Minibinder design against Ehrlichia canis SsrA-binding protein

Target, SsrA-binding protein (possibly a single domain of it): MDVIIENRKVRFNYFIIQEFDAGIVLIGSEVKSLRQRKVSIAEAYVTEKNMELWLCNLHISEYNHASTKNHNPTRPRKLLLRKKQIYKISGNIKNDGFTVVPLSLYFNEKGLAKAKIVIVKGKKLHDKRETIKTRDWNREKSRVLRGN

Starting minibinder: SEEERERRRQQGEEALSIILFYLDEAEEAERNGEDPPEALALYAREGILENALRTYAEWLREQ

The two are predicted to dock like this:
């Protein structure tokens, strides 16, 4: 695992609820720029559109020696996840106080670029009401699981 | 046209990204005794995998 960049603001400003590893749909010039670490993640976020997840506002600089035309540095990039993971993340994006942001980008052991994305909640919003909501959810799950 | 050729090149590179991701997921699933990603079977059935490989092969010839 080879870390490309980390978003240090995330851990400082938010409580991390859950982490996911996602593929990123890239073109060749973007991969080359990522190998040179020419990327900015601070303003990036994840949105849902038609049951697809998109990594938006990720700035990957143009690659100077591309044999083909370069890319738009801030184009939205599709994230690749299993179907069940997309459903879970989409549900949480719609909840008040929750957002989804990239925590880091990295190359895995096979050299594929991936994003670690996280469901987060602001630290002031992670309070007494969240604890009560989580407890009620757990009770409802237990009842459903026993509902034979 | 040059614009059309560039669009096809980018589409091929994106398709390759997708295929490599799902192939890697399938290998991990096999090691863990899990089902492979549903998306990979869909791509195979719809000829998407074949089209992506053809696009990539054309891109390689143009290098």
């Amino acid at each position: 695992m080879d870390v490309i960049i980390e978003n240090r603001k995330v851990r400082f400003n938010y409580f991390i609820i859950q982490e996911f590893d996602a593929g990123i749909v890239l073109i060749g010039s973007e991969v080359k720029s990522l190998r040179q670490r020419k990327v900015s993640i601070a303003e990036a976020y994840v949105t849902e559109k038609n049951m697809e997840l998109w990594l938006c506002n990720l700035h990957i600089s143009e690659y100077n020696h591309a044999s083909t035309k370069n890319h738009n540095p801030t184009r939205p990039r599709k994230l690749l996840l299993r179907k069940k993971q997309i459903y879970k993340i989409s549900g949480n994006i719609k909840n008040d106080g929750f957002t989804v942001v990239p925590l880091s980008l990295y190359f895995n052991e096979k050299g594929l670029a991936k994003a670690k994305i996280v469901i987060v909640k602001g630290k002031k919003l992670h309070d007494k009401r969240e604890t009560i909501k989580t407890r009620d959810w757990n009770r409802e799950k237990s009842r459903v699981l026993r509902g034979n | 046209s040059e614009e059309e050729r560039e669009r096809r090149r980018q589409q091929g590179e994106e398709a390759l990204s997708i295929i490599l991701f799902y192939l890697d997921e399938a290998e991990e699933a096999e090691r863990n005794g899990e089902d492979p990603p549903e998306a990979l079977a869909l791509y195979a059935r719809e000829g998407i995998l074949e089209n992506a490989l053809r696009t990539y092969a054309e891109w390689l010839r143009e290098q």

All structures and changes in binding described here were computed, and none was measured.

Candidate 1 carried p.Ser17Asp in helix 1 of the starting design, where the serine hydrogen-bonded to the backbone of target Leu26. Computed binding went down, and the starting design remained the parent. The candidate could not be placed reliably on the target. A charged carboxylate may be a poor substitute for a small hydroxyl so close to the target's main chain.

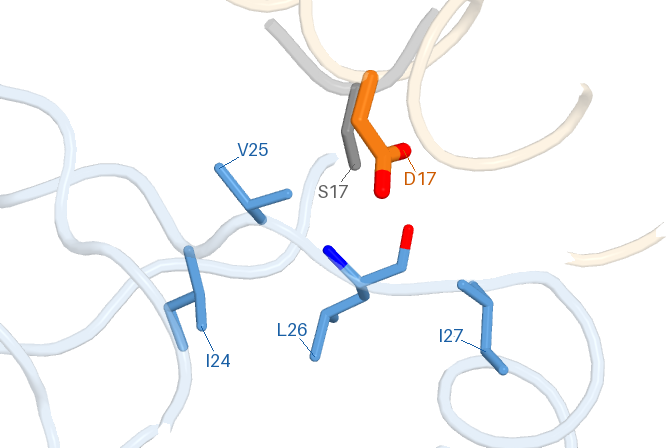
p.Ser17Asp overlaid on the parent's pose, with the old side chain gray, the new one orange and target Ile24 to Ile27 blue. These views use one predicted model apiece and draw its polar contacts as dashes; the discussion ignores those that don't recur across predictions.

Candidate 2 made the change p.Ile18Leu in helix 1, where the isoleucine lay against target Val25 and Leu80. It was expected to be a weaker binder and was dropped. Its position on the target was uncertain. Leucine is equally large but branches differently, so shape may matter on this hydrophobic patch.

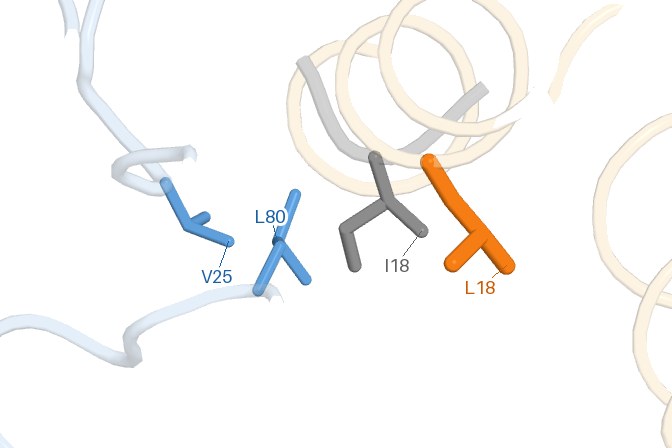
p.Ile18Leu beside target Val25 and Leu80.

Candidate 3 combined p.Glu14Leu/p.Ser17Ala. Glu14 of helix 1 touched target Val25 and Ile27 and formed a salt bridge with Arg75, while Ser17 bonded to the Leu26 backbone. The pair was predicted to weaken binding and was not kept. No dependable complex emerged. Neither new side chain can make its predecessor's polar interaction, so either could have been responsible.

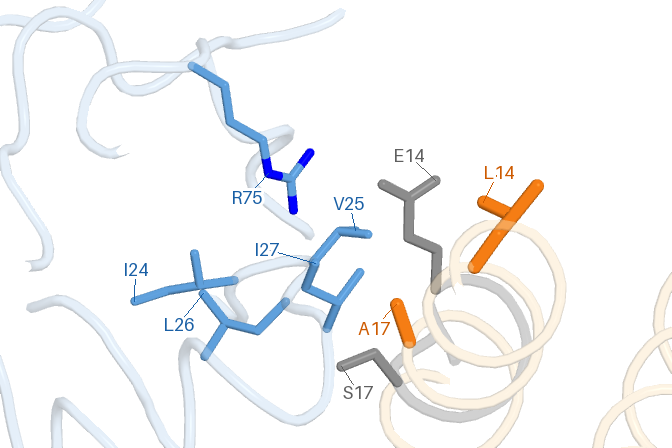
p.Glu14Leu/p.Ser17Ala overlaid on the parent's pose, with target Ile24 to Ile27 and Arg75.

Candidate 4 introduced p.Gly12Ala at a helix 1 position with no lasting target contact. Computed binding went up sharply, and this became the parent. Ala12 did not touch the target either, but the binder shifted. Its Leu42 now leaned on target Arg82 and made a main-chain hydrogen bond with Lys83, and its Tyr43 met target Leu81. Arg82 lost its contacts with binder Glu25 and Pro37. Alanine favors helices more than glycine does and may have steadied helix 1.

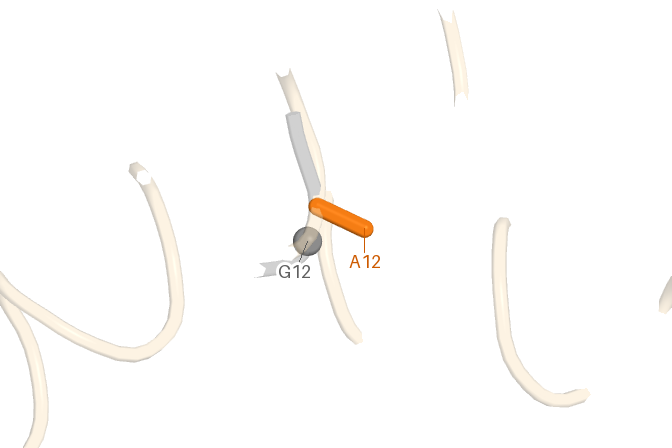
p.Gly12Ala, with no target residue near enough to draw.

Candidate 5 had p.Glu13Trp in helix 1, where the glutamate rested on target Ile27 and hydrogen-bonded to the Gly28 backbone. The change was predicted to be severely damaging and was discarded. The binder had no well-defined placement. A bulky indole probably cannot reproduce the carboxylate's bond to the main chain.

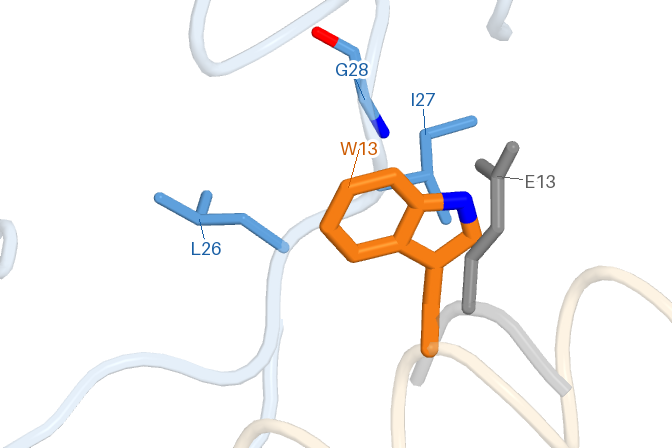
p.Glu13Trp next to target Leu26, Ile27 and Gly28.

Candidate 6 paired p.Glu14Tyr/p.Ala44Tyr. Glu14 contacted target Val25 and Arg75, and Ala44, in a binder loop, only grazed target Leu81, Arg82, Lys83 and Ile86. The candidate was predicted to bind far more weakly, so the parent stood. The modelled complex was unreliable. Losing the Arg75 salt bridge or crowding either site with a ring could explain this.

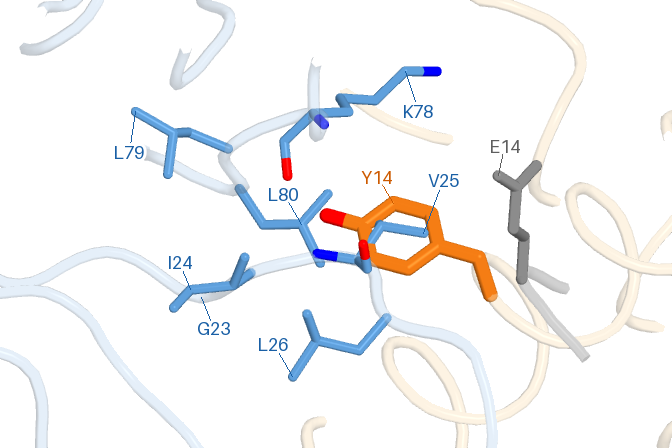
p.Glu14Tyr overlaid on the parent's pose, with target Gly23 to Leu26 and Lys78 to Leu80.

Candidate 7 brought together p.Gln11Glu/p.Pro37Ala, in helices 1 and 2, where neither residue was in regular contact with the target. The combination was predicted to be advantageous, and both changes passed into the new parent. The replacements also stayed off the target, and binder Leu20 lost touch with target Leu112. The contacts do not explain the gain, and neither change was tested alone.

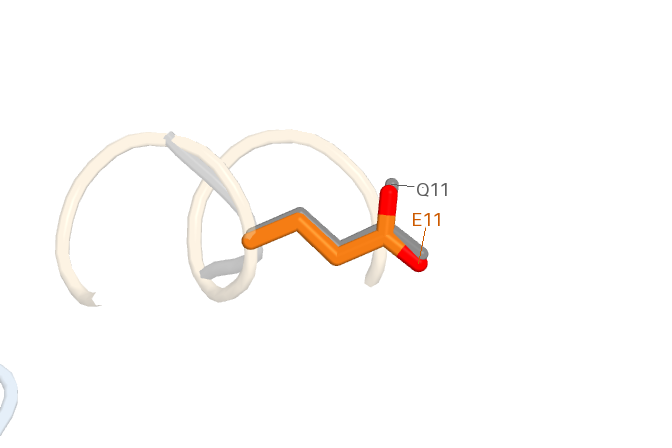
p.Gln11Glu, with no target residue within drawing range.

Candidate 8 placed p.Arg45Pro in the loop after helix 2, where the arginine lay against target Met51. It was expected to be a stronger binder and took over as parent. Pro45 sat against target Glu52, and binder Ala44 gained contact with target Lys83. Proline may have stiffened the loop in a useful shape, and removing a positive charge near target Lys83 may also have helped.

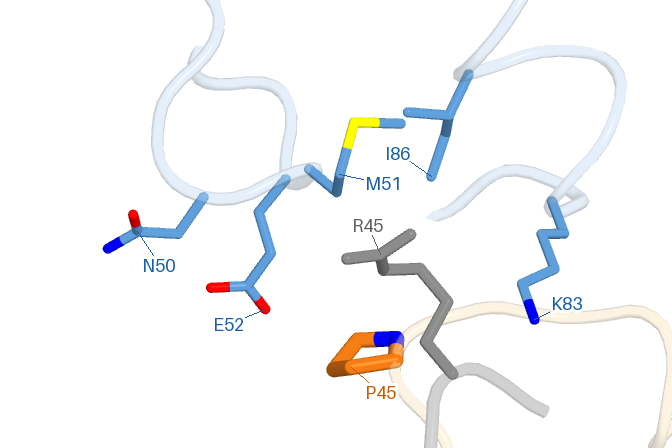
p.Arg45Pro with target Asn50, Met51, Glu52, Lys83 and Ile86.

Candidate 9 tested p.Glu2Tyr at the start of helix 1, where the glutamate had no persistent target contact. Computed binding was about the same, and the parent was retained. The tyrosine found no partner either, consistent with a position outside the interface.

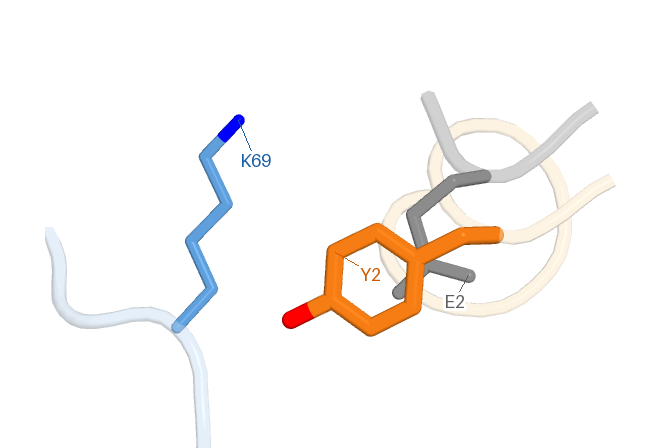
p.Glu2Tyr and target Lys69.

Candidate 10 carried p.Phe21Gln in helix 1, where the ring covered target Gly23 and Leu80. Computed binding went down steeply, and the change was rejected. Gln21 kept those contacts, reached target Leu112, and hydrogen-bonded to Lys114 and the backbones of Ile24 and Ala113. Binder Glu25 switched its salt bridge from target Lys114 to Arg82, Asp24 paired with Lys114, and Tyr43 left Arg82. The added polar bonds apparently could not make up for a flat, nonpolar ring over the glycine.

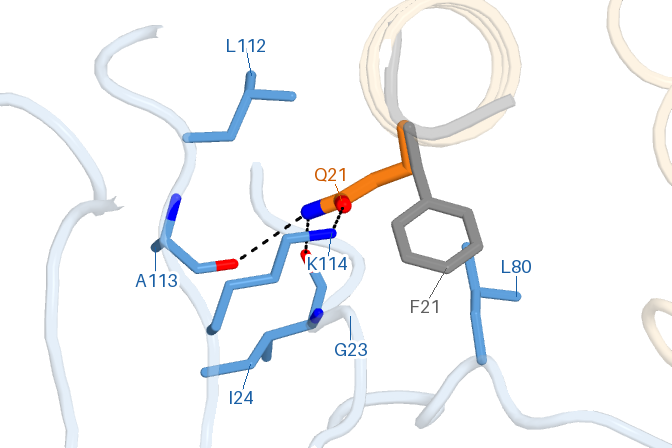
p.Phe21Gln among target Gly23, Ile24, Leu80 and Leu112 to Lys114.

Candidate 11 made the change p.Ser17Asn. In this parent the serine touched target Val25 and hydrogen-bonded to the backbones of Ile24 and Leu26. The change was predicted to weaken binding greatly and was not adopted. Asn17 held only the Leu26 bond, although binder Glu14 gained contact with target Ile27. As with aspartate, the side chain was probably too large for the site.

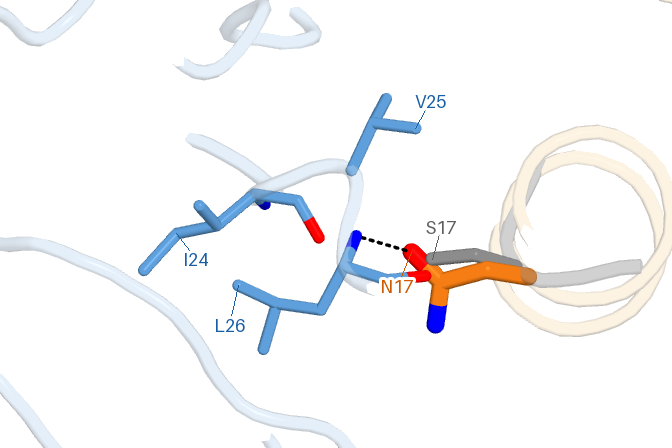
p.Ser17Asn against target Ile24, Val25 and Leu26.

Candidate 12 introduced p.Glu6Tyr early in helix 1, where the glutamate lay alongside target Lys69. It was predicted to be tolerated without a clear gain, so the parent stayed. Tyr6 touched the same lysine, suggesting that this contact does not depend on a negative charge.

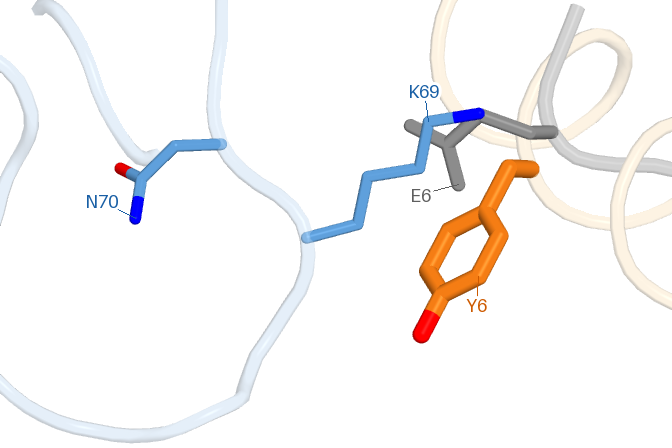
p.Glu6Tyr near target Lys69 and Asn70.

Candidate 13 had p.Phe21Pro, replacing the ring that rested on target Gly23 and Leu80. It was expected to be a much weaker binder and was set aside. No trustworthy pose was found. Proline lacks the broad aromatic face and probably also distorted helix 1.

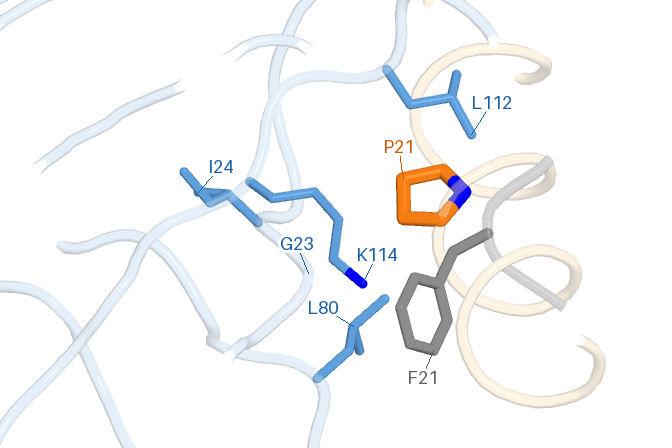
p.Phe21Pro with target Gly23, Ile24, Leu80, Leu112 and Lys114.

Candidate 14 tested p.Glu13Leu at the glutamate that contacted target Ile27 and the Gly28 backbone. Computed binding fell a long way, and the parent was kept. Leu13 still met Ile27 but could not bond to Gly28. Binder Glu14 gained contact with Ile27, while Gln10 lost it and Ser17 lost target Val25. Together with the tryptophan result, this suggests that hydrophobic contact cannot replace the hydrogen bond.

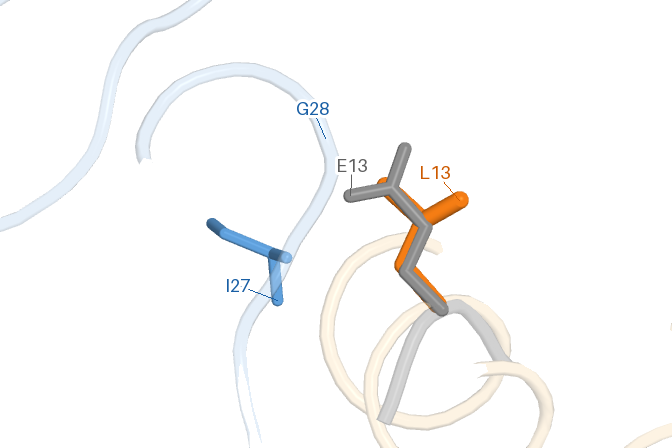
p.Glu13Leu beside target Ile27 and Gly28.

Candidate 15 used p.Glu6Asp to shorten the side chain that touched target Lys69. Predicted binding was essentially unchanged, and the change was not carried forward. Asp6 only brushed the lysine, so that contact probably contributes little.

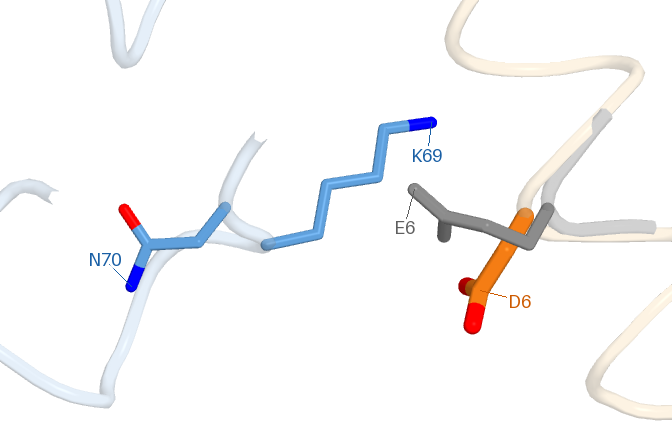
p.Glu6Asp near target Lys69 and Asn70.

Candidate 16 combined p.Glu2Asp/p.Tyr43Leu. Glu2 was clear of the target, while Tyr43 in the binder loop lay across target Leu81 and Arg82. The candidate was predicted to bind more weakly and was dropped. Asp2 stayed clear, Leu43 touched only Arg82, and binder Ala41 gained a backbone hydrogen bond to target Lys83. Lost packing on Leu81 is the likelier cause, since position 2 had accepted tyrosine, but the changes were not separated.

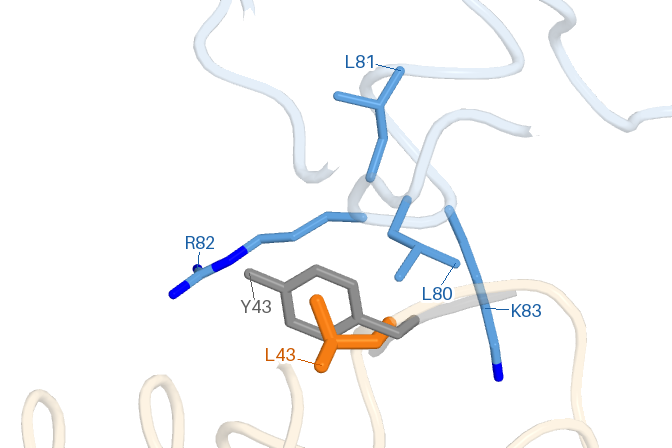
p.Tyr43Leu with target Leu80 to Lys83.

Candidate 17 paired p.Phe21Val/p.Pro45Tyr. Phe21 sat on target Gly23 and Leu80, and Pro45 on target Glu52. The pair was predicted to be very damaging, and neither change was kept. Val21 retained the same partners, binder Ile18 gained target Leu80, and Tyr45 lay on target Lys83 and Ile86. Lys83 lost its main-chain bond with binder Leu42 and its contact with Ala44. The smaller surface at position 21, the disturbed loop or both may have been to blame.

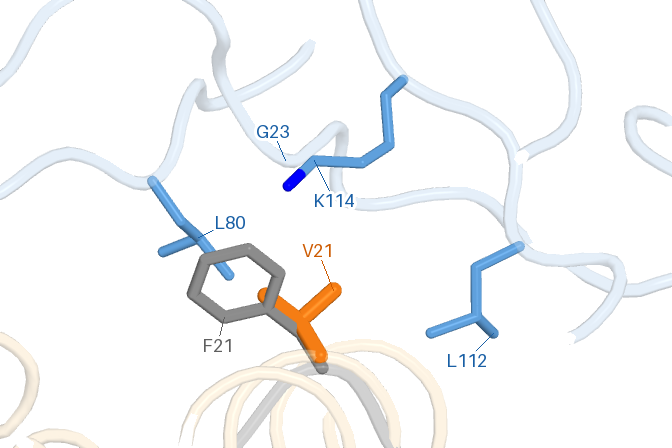
p.Phe21Val with target Gly23, Leu80, Leu112 and Lys114.

Candidate 18 carried p.Leu42Trp/p.Tyr43Trp. Leu42, at the end of helix 2, touched target Arg82 and bonded to the Lys83 backbone, and Tyr43 contacted target Leu81 and Arg82. Computed binding went down markedly, leaving the parent in place. Trp42 kept the backbone bond but lost Arg82, Trp43 added target Leu80, and binder Glu14 gained target Ile27. Adjacent indoles may be too bulky here, though their separate effects are unknown.

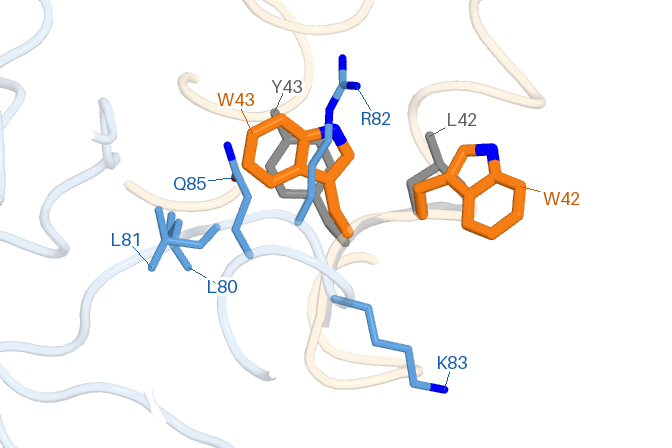
p.Leu42Trp/p.Tyr43Trp with target Leu80 to Lys83 and Gln85.

Candidate 19 combined p.Glu13Lys/p.Ile48Val. Glu13 engaged target Ile27 and Gly28, while Ile48 in helix 3 only skimmed target Lys78 and Leu80. It was expected to be a far weaker binder and was rejected. Lys13 had no lasting contact, and Val48 just grazed Leu80. Binder Gln10 also lost target Ile27, Glu14 its Arg75 salt bridge, and Ser17 its Ile24 bond. Losing the carboxylate at position 13 is a plausible cause, given the earlier changes there, but Val48 may have contributed.

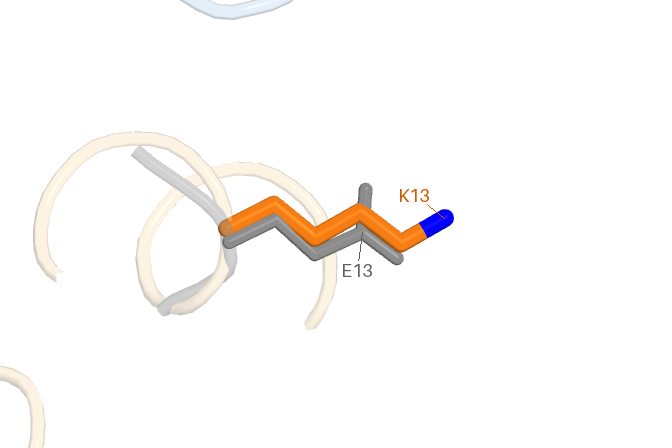
p.Glu13Lys with the parent overlaid on the candidate's pose and no target residue near enough to draw.

The best design was candidate 8, which carried p.Gln11Glu/p.Gly12Ala/p.Pro37Ala/p.Arg45Pro. It was predicted to bind far more tightly than the starting design, and its interface was modelled with confidence.

Final sequence: SEEERERRRQEAEEALSIILFYLDEAEEAERNGEDPAEALALYAPEGILENALRTYAEWLREQ

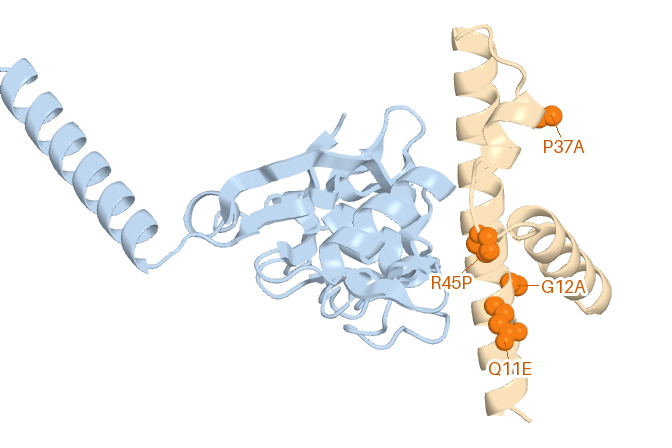
The final complex, with the target pale blue, the binder pale orange and side chains that differ from the start as orange spheres.

Against this target, the predictions favor a binder helix laid along target Gly23 to Gly28. On that helix they favor glutamate at position 13 to bond to the Gly28 backbone, a small serine hydroxyl at 17 for the Ile24 and Leu26 backbones, isoleucine at 18 against Val25, and phenylalanine at 21 over Gly23 and Leu80. Binder Glu14 pairs with target Arg75, although it was only replaced alongside other changes. Binder Asp24, Glu25 and Glu27 offer acidic partners to target Lys110 and Lys114 but were not varied.

A second contact area joins binder residues 42 to 45 to target Leu81 to Lys83 and Glu52, partly through main-chain hydrogen bonds. Here the predictions favor proline at 45 and, less certainly, keeping Leu42 and Tyr43. Away from direct contact they strongly favor alanine over glycine at 12, and also support Glu11 with Ala37 as a pair, while positions 2 and 6 appear permissive. They argue against hydrophobic replacements at 13, larger side chains at 17, paired tryptophans at 42 and 43, and trading the ring at 21 for extra hydrogen bonds.